A tryptophan sits on a helix of this Microbacteriaceae thioesterase, offering a broad ring for a binder to lean against. Around it lie polar helical residues, a partly hydrophobic stretch of strands and a loop bearing an aspartate. Our binder is a nanobody.

Target: MNNGAYLANLDHARQELVVRTGLWKRMRDAGMYPVVGAQTIAYRKSLKLGQRYVIESRFLGLDDRAAYLEQRFVVDGEVFARAYVQGRFLYDRGGTVPMDELSRVSGMDPATHPIPAWLHDWAAQIRLPGTRTPTPSTWD

Starting nanobody: EVQLVESGGGLVQAGGSLGLSCSASGLTVSNYVMGWYRQAPGKQREFVARIYPDGFTTYADTVKGRFTISRDNAKNTVYLQMNSLKPEDTAVYYCSSFLPFGPIYWGQGTLVTVSS

The tryptophan is the target's W24. Numbering runs sequentially along each chain, with no antibody scheme. Nothing here is measured in a lab: every structure and every effect on binding is a computed prediction. Each design mutates the working design, the best nanobody so far, and is compared with it.

Q: The binder's V33 and Y52 rest on target W24, Y52 also meets R28, and binder R50 lies against target Y33 while forming a salt bridge with D92. Does V33->N + R50->K + Y52->Q improve predicted binding?

A: No, it makes it far worse, and the model cannot place the nanobody reliably. Shrinking or removing the surfaces that cover W24 may contribute, but the mutations cannot be separated.

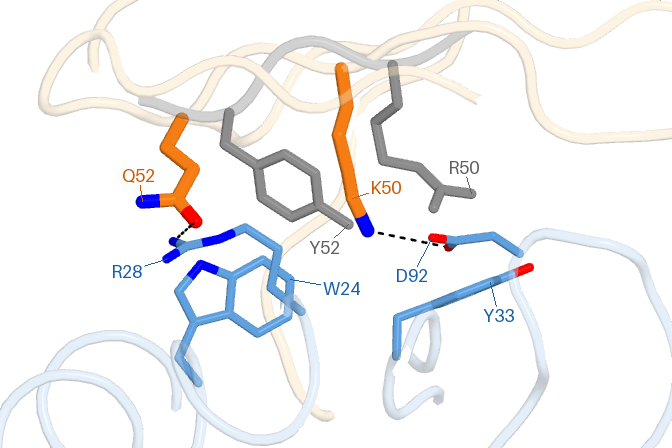
Y52->Q and R50->K near target W24, R28, Y33 and D92, with old side chains gray, new ones orange and target residues blue in all close-ups. The close-ups each come from a single predicted structure, whose polar contacts are dashed; the text goes by what most predictions agree on, which may be fewer bonds.

Q: Binder Y32 packs and hydrogen bonds with target H12, and binder D54 pairs with target R28. What does Y32->H + D54->Y do to complex formation?

A: It is predicted to be strongly disfavoured, with no dependable pose. Tyrosine cannot replace aspartate's charge, and histidine has a shorter reach than tyrosine, so either could be responsible.

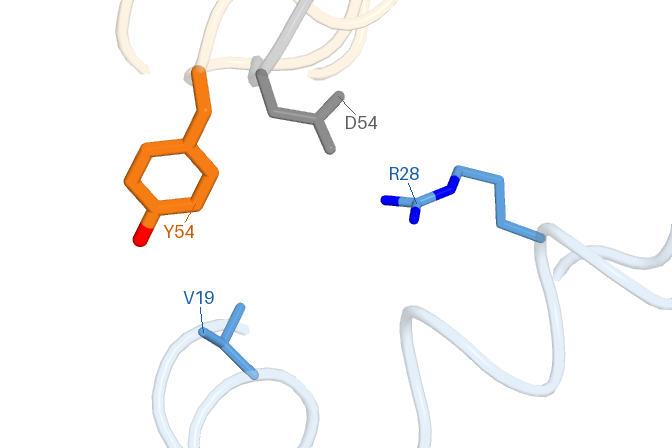
D54->Y beside target V19 and R28.

Q: Binder N31 grazes target Q15, Y52 covers W24 and R28, and P100, in CDR3, nestles against Q15, V18 and W24. What is the predicted effect of N31->R + Y52->T + P100->R?

A: Decline. It is a large one, leaving the binding mode uncertain. A long, charged arginine seems ill suited to the greasy patch at V18 and W24, though its companions may matter too.

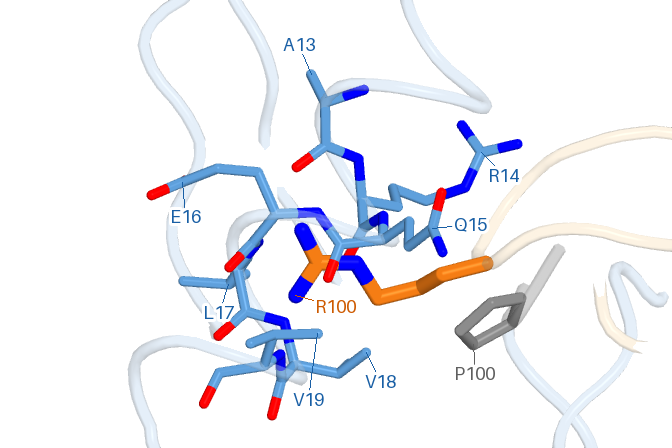
P100->R, overlaid on the working design's pose, near target R14, Q15 and V18.

Q: Binder F56 leans on target R28, P103 skims D11, and I104 packs against V35. Is F56->V + P103->S + I104->R a predicted gain, loss or neutral?

A: Neutral, so it is not kept. V56 still meets R28 and S103 hydrogen bonds to D11, but R104 leaves V35 and only brushes target Y33. Binder F101 also loses target L69. Gains and losses may cancel.

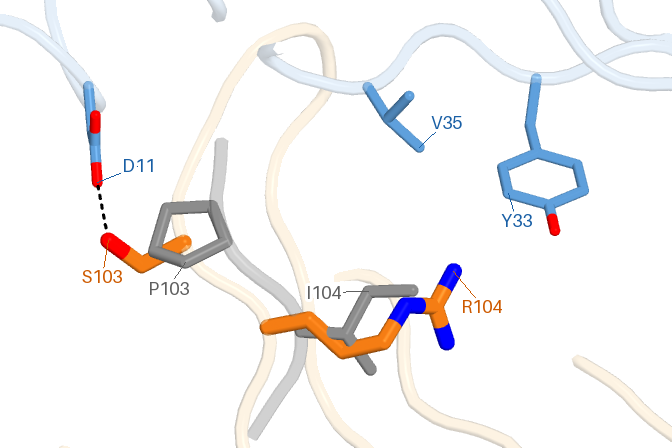
P103->S and I104->R with target D11, Y33 and V35.

Q: Binder P53, in CDR2, only just reaches target Q15. Would you expect P53->F to make the nanobody stick better?

A: No, predicted binding stays roughly where it was, and the starting design remains. The ring settles against target Q15, V19 and W24, yet the extra contact brings no clear benefit.

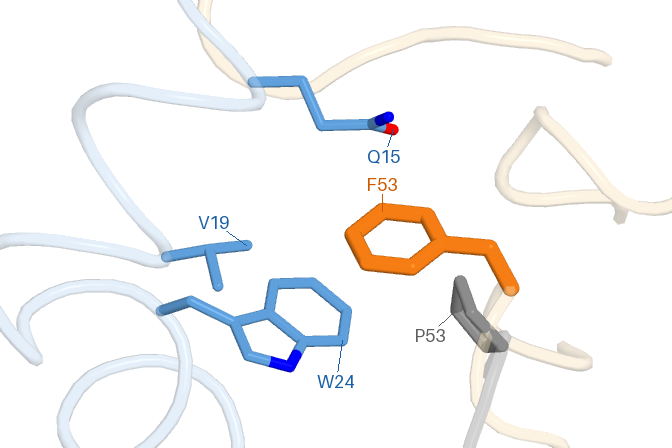
P53->F with target Q15, V19 and W24.

Q: Binder F101 reaches in among target R14, V18, P34, F59, L69, G87 and F89, while its backbone hydrogen bonds to R14 and P34. Is F101->M an improvement or a regression?

A: A severe predicted regression, with no trustworthy pose. Methionine is hydrophobic too, so this pocket probably needs the shape and rigidity of a flat ring.

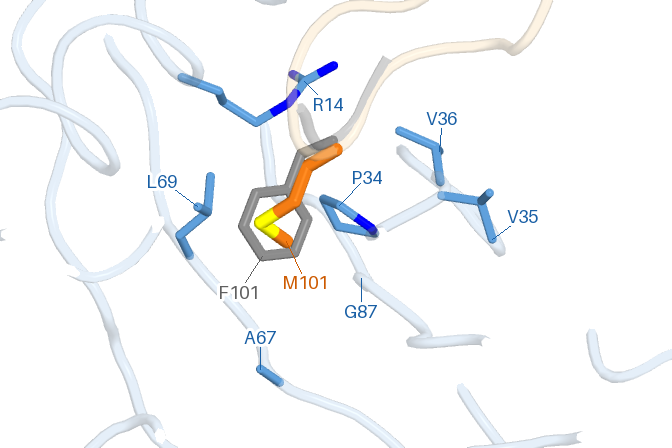
F101->M among target R14, P34, V36, L69 and G87.

Q: Binder N31 and P53 sit at the fringe of target Q15, and P100 touches Q15, V18 and W24. Does N31->D + P53->F + P100->F improve predicted binding?

A: Yes, and this becomes the working design. D31 and F100 each gain a backbone hydrogen bond to Q15. F100 spreads over target V18, W24, M27 and P34, while F53 covers Q15, V19 and W24. Binder D54 now touches W24 in place of binder V33.

Replacing proline frees a backbone NH, which may help at position 100. Since P53->F alone was neutral, the gain probably needs at least one of its partners.

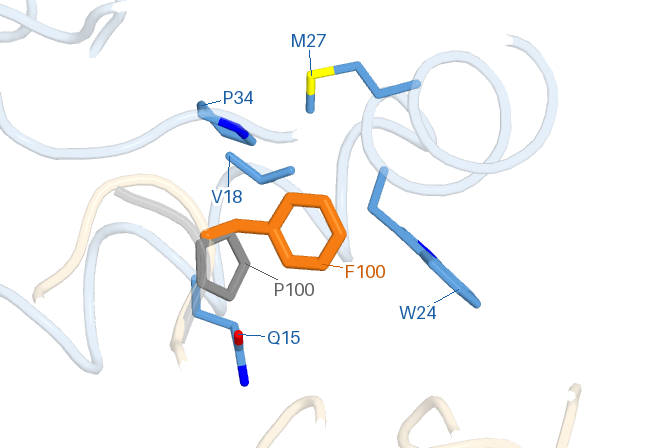
P100->F with target Q15, V18, W24, M27 and P34.

Q: Binder R50 makes a salt bridge with the target's loop residue D92. How should R50->S affect complex formation?

A: It is predicted to be heavily disfavoured, and no convincing pose emerges. Serine has neither the charge nor the length of arginine, suggesting that this pairing helps hold the nanobody in place.

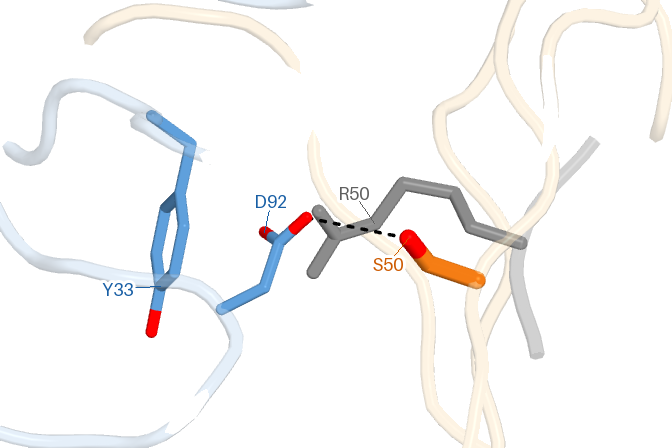
R50->S near target Y33 and D92.

Q: Binder F56 rests on target R28, F101 fills its pocket, and G102 slips past target D11, R14, P34, V35 and V36. What verdict describes the predicted effect of F56->W + F101->I + G102->S?

A: Decline. The drop is steep and the pose unresolved. Losing the ring at 101 could suffice, as it did with methionine, so we learn little about the other mutations.

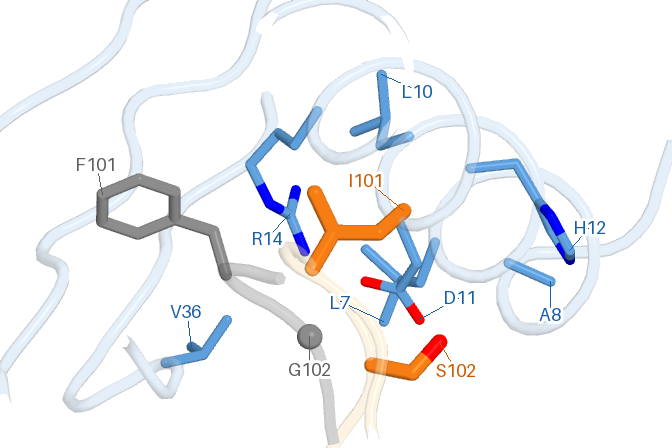
F101->I and G102->S, overlaid on the working design's pose, near target D11, R14 and V36.

Q: Binder D31 has a backbone hydrogen bond to target Q15, Y52 lies on W24 and R28, and G102 runs close to the strand carrying V36. Gain, loss or neutral for D31->S + Y52->Q + G102->Y?

A: A large predicted loss, without a reliable pose. There may be no room for tyrosine where glycine sat, although Y52->Q has now appeared in another poor design and is also suspect.

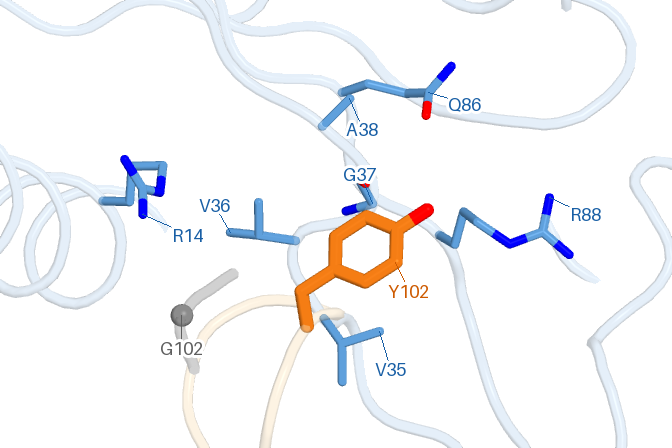
G102->Y, overlaid on the working design's pose, near target R14, V35, V36 and G37.

Q: Binder F56 contacts target R28, and F100 spans V18, W24, M27 and P34. In your view, does F56->H + F100->L help the nanobody stick?

A: Yes, predicted binding improves, and both mutations carry forward. H56 stays on R28. L100 keeps the backbone bond to Q15 and packs on Q15, W24 and P34, giving up V18 and M27. Leucine may fit more comfortably, or histidine may better suit a polar neighbour.

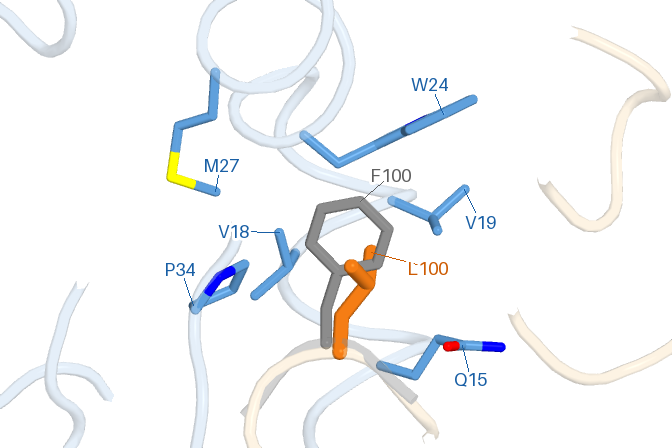
F100->L with target Q15, V18, W24, M27 and P34.

Q: Binder Y52 packs against target W24 and R28, and binder F98 against target Y33. Is Y52->E + F98->I an improvement or a regression?

A: Neither: it is predicted to perform on par, and is set aside. E52 hydrogen bonds to W24 and forms a salt bridge with R28, and I98 still meets Y33. Binder F53 and D54 stop packing on W24, and R50 on Y33. The new polar contacts may offset those losses.

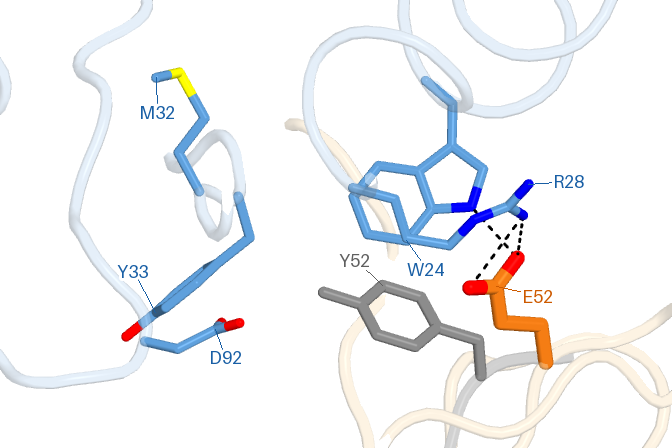
Y52->E with target W24, R28, Y33 and D92.

Q: Binder F53 covers target Q15, V19 and W24. Does F53->W improve predicted binding?

A: No, it makes it worse. W53 touches the same residues, and binder L100 even gains target V18. The contacts do not explain the drop.

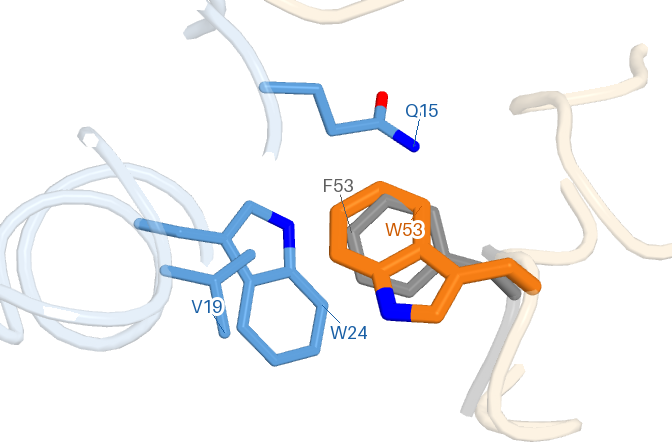
F53->W with target Q15, V19 and W24.

Q: Binder T58 makes only glancing contact with target D92. What do you predict for complex formation with T58->V?

A: It is predicted to be favoured, giving a new working design. V58 packs against D92. Binder R50 gains a hydrogen bond to target Y33, while Y52 leaves R28 to pack on Y33 and hydrogen bond to D92. Binder D54 packs less on W24.

Swapping a hydroxyl for a methyl is no obvious way to suit an aspartate, so the benefit probably comes through the rearranged neighbours.

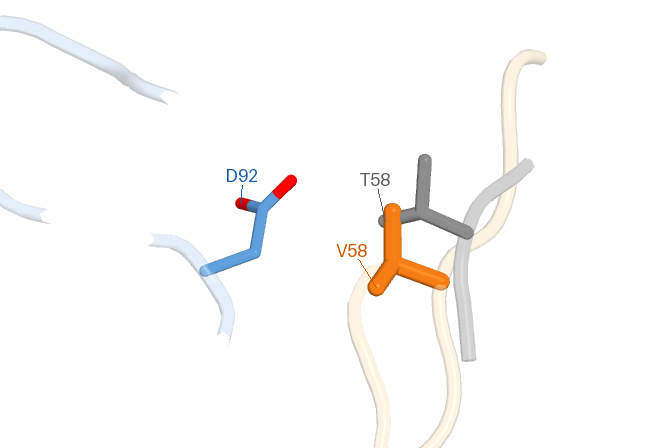
T58->V beside target D92.

Q: Binder R50 engages target Y33 and D92, L100 meets Q15, W24 and P34, and P103 rests on V36. What is predicted for R50->H + L100->M + P103->D?

A: Decline. The fall is large. M100 keeps leucine's contacts and adds V18, but H50 trades the salt bridge for a hydrogen bond and leaves Y33. D103 makes a backbone bond to target D11 yet brings like charges together, and binder G102 loses its backbone bond to V36. Several of these changes could hurt.

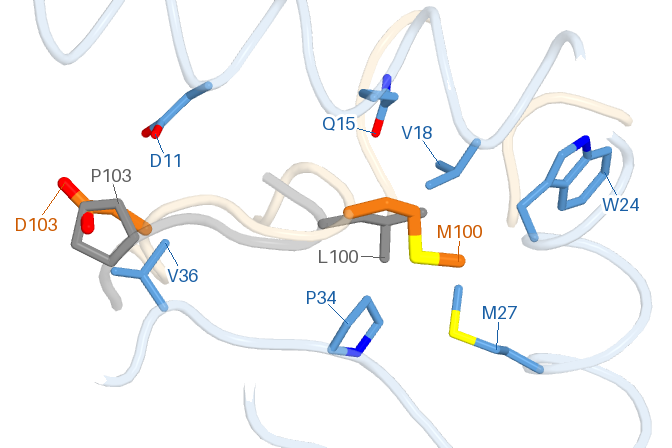
L100->M and P103->D with target D11, Q15, W24, P34 and V36.

Q: Binder G102 forms a backbone-to-backbone hydrogen bond with target V36. Would you label G102->S a gain, a loss or neutral?

A: A large predicted loss. S102 presses against target D11, the V36 bond disappears, and binder P103 and I104 come off V36 and V35. Even a small side chain seems to pry CDR3 from the strand.

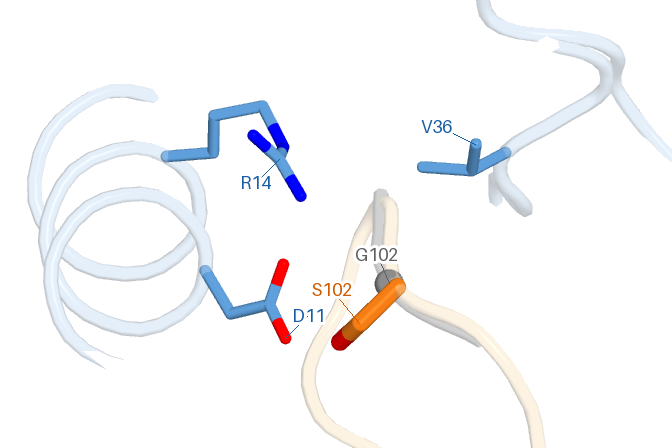
G102->S with target D11, R14 and V36.

Q: Binder L100 sits on target Q15, W24 and P34, and G102 bonds to V36. Do you think L100->F + G102->S makes the nanobody stick better?

A: No, predicted binding is far worse. F100 adds V18, but S102 again meets D11 and loses the V36 bond. Serine alone did similar damage, so it is the likelier cause.

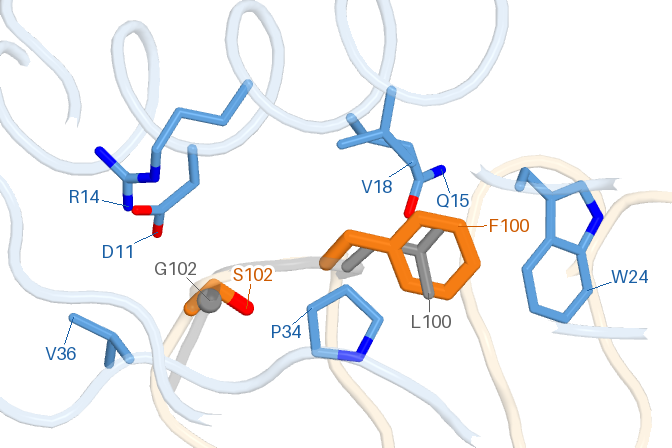
L100->F and G102->S with target D11, Q15, V18, W24 and V36.

Q: Binder L100 packs among target Q15, W24 and P34, with a backbone bond to Q15. Is L100->I an improvement or a regression?

A: A major predicted regression. I100 keeps those contacts and adds V18, yet binder Y32, Y52 and P103 lose their packing on target H12, Y33 and V36, respectively. Isoleucine branches next to the backbone, which may shift the loop and unseat distant contacts.

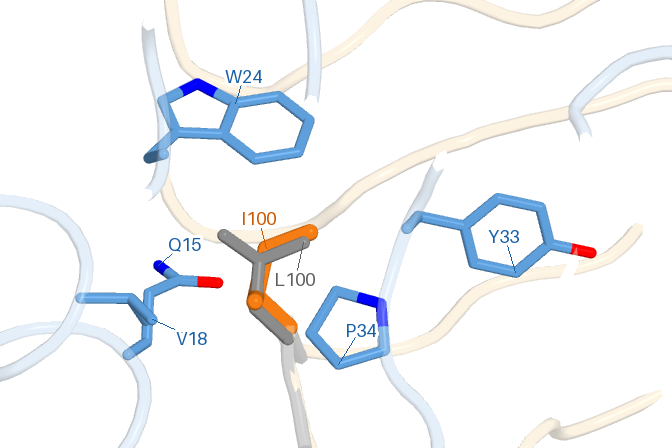
L100->I with target Q15, V18, W24, Y33 and P34.

The best design overall is the one completed by T58->V. It carries N31->D + P53->F + F56->H + T58->V + P100->L, has a confidently modelled interface and is predicted to bind far better than the start.

Final nanobody: EVQLVESGGGLVQAGGSLGLSCSASGLTVSDYVMGWYRQAPGKQREFVARIYFDGHTVYADTVKGRFTISRDNAKNTVYLQMNSLKPEDTAVYYCSSFLLFGPIYWGQGTLVTVSS

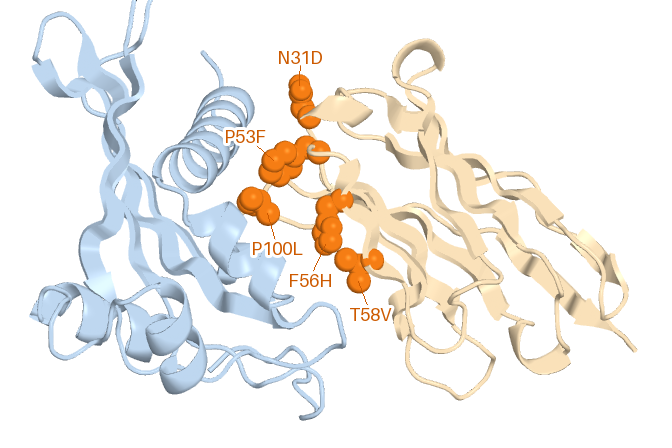
The final complex, with the target pale blue, the binder pale orange and side chains that differ from the start as orange spheres.

Against this target, the predictions favour a CDR3 with phenylalanine at 101, filling the pocket lined by target V18, P34, L69 and F89. Glycine at 102 lets the binder's backbone pair with target V36, and leucine at 100 suits the patch by Q15 and W24.

In CDR2, they favour arginine at 50 against target D92 and Y33, supported by Y52 and V58. Binder F53 covers target V19 and W24, and D54 supplies a counter-charge for R28. Positions 52, 56 and 98 appear more forgiving, since each accepted a different side chain in some combination.

The predictions argue against shortening R50, removing the ring at 101, adding a side chain at 102, or using isoleucine at 100 or tryptophan at 53. Less certainly, they discourage an acid near target D11 and an arginine near V18. Extra contacts are not enough on their own: the favoured designs keep both the pocket and the salt bridges engaged.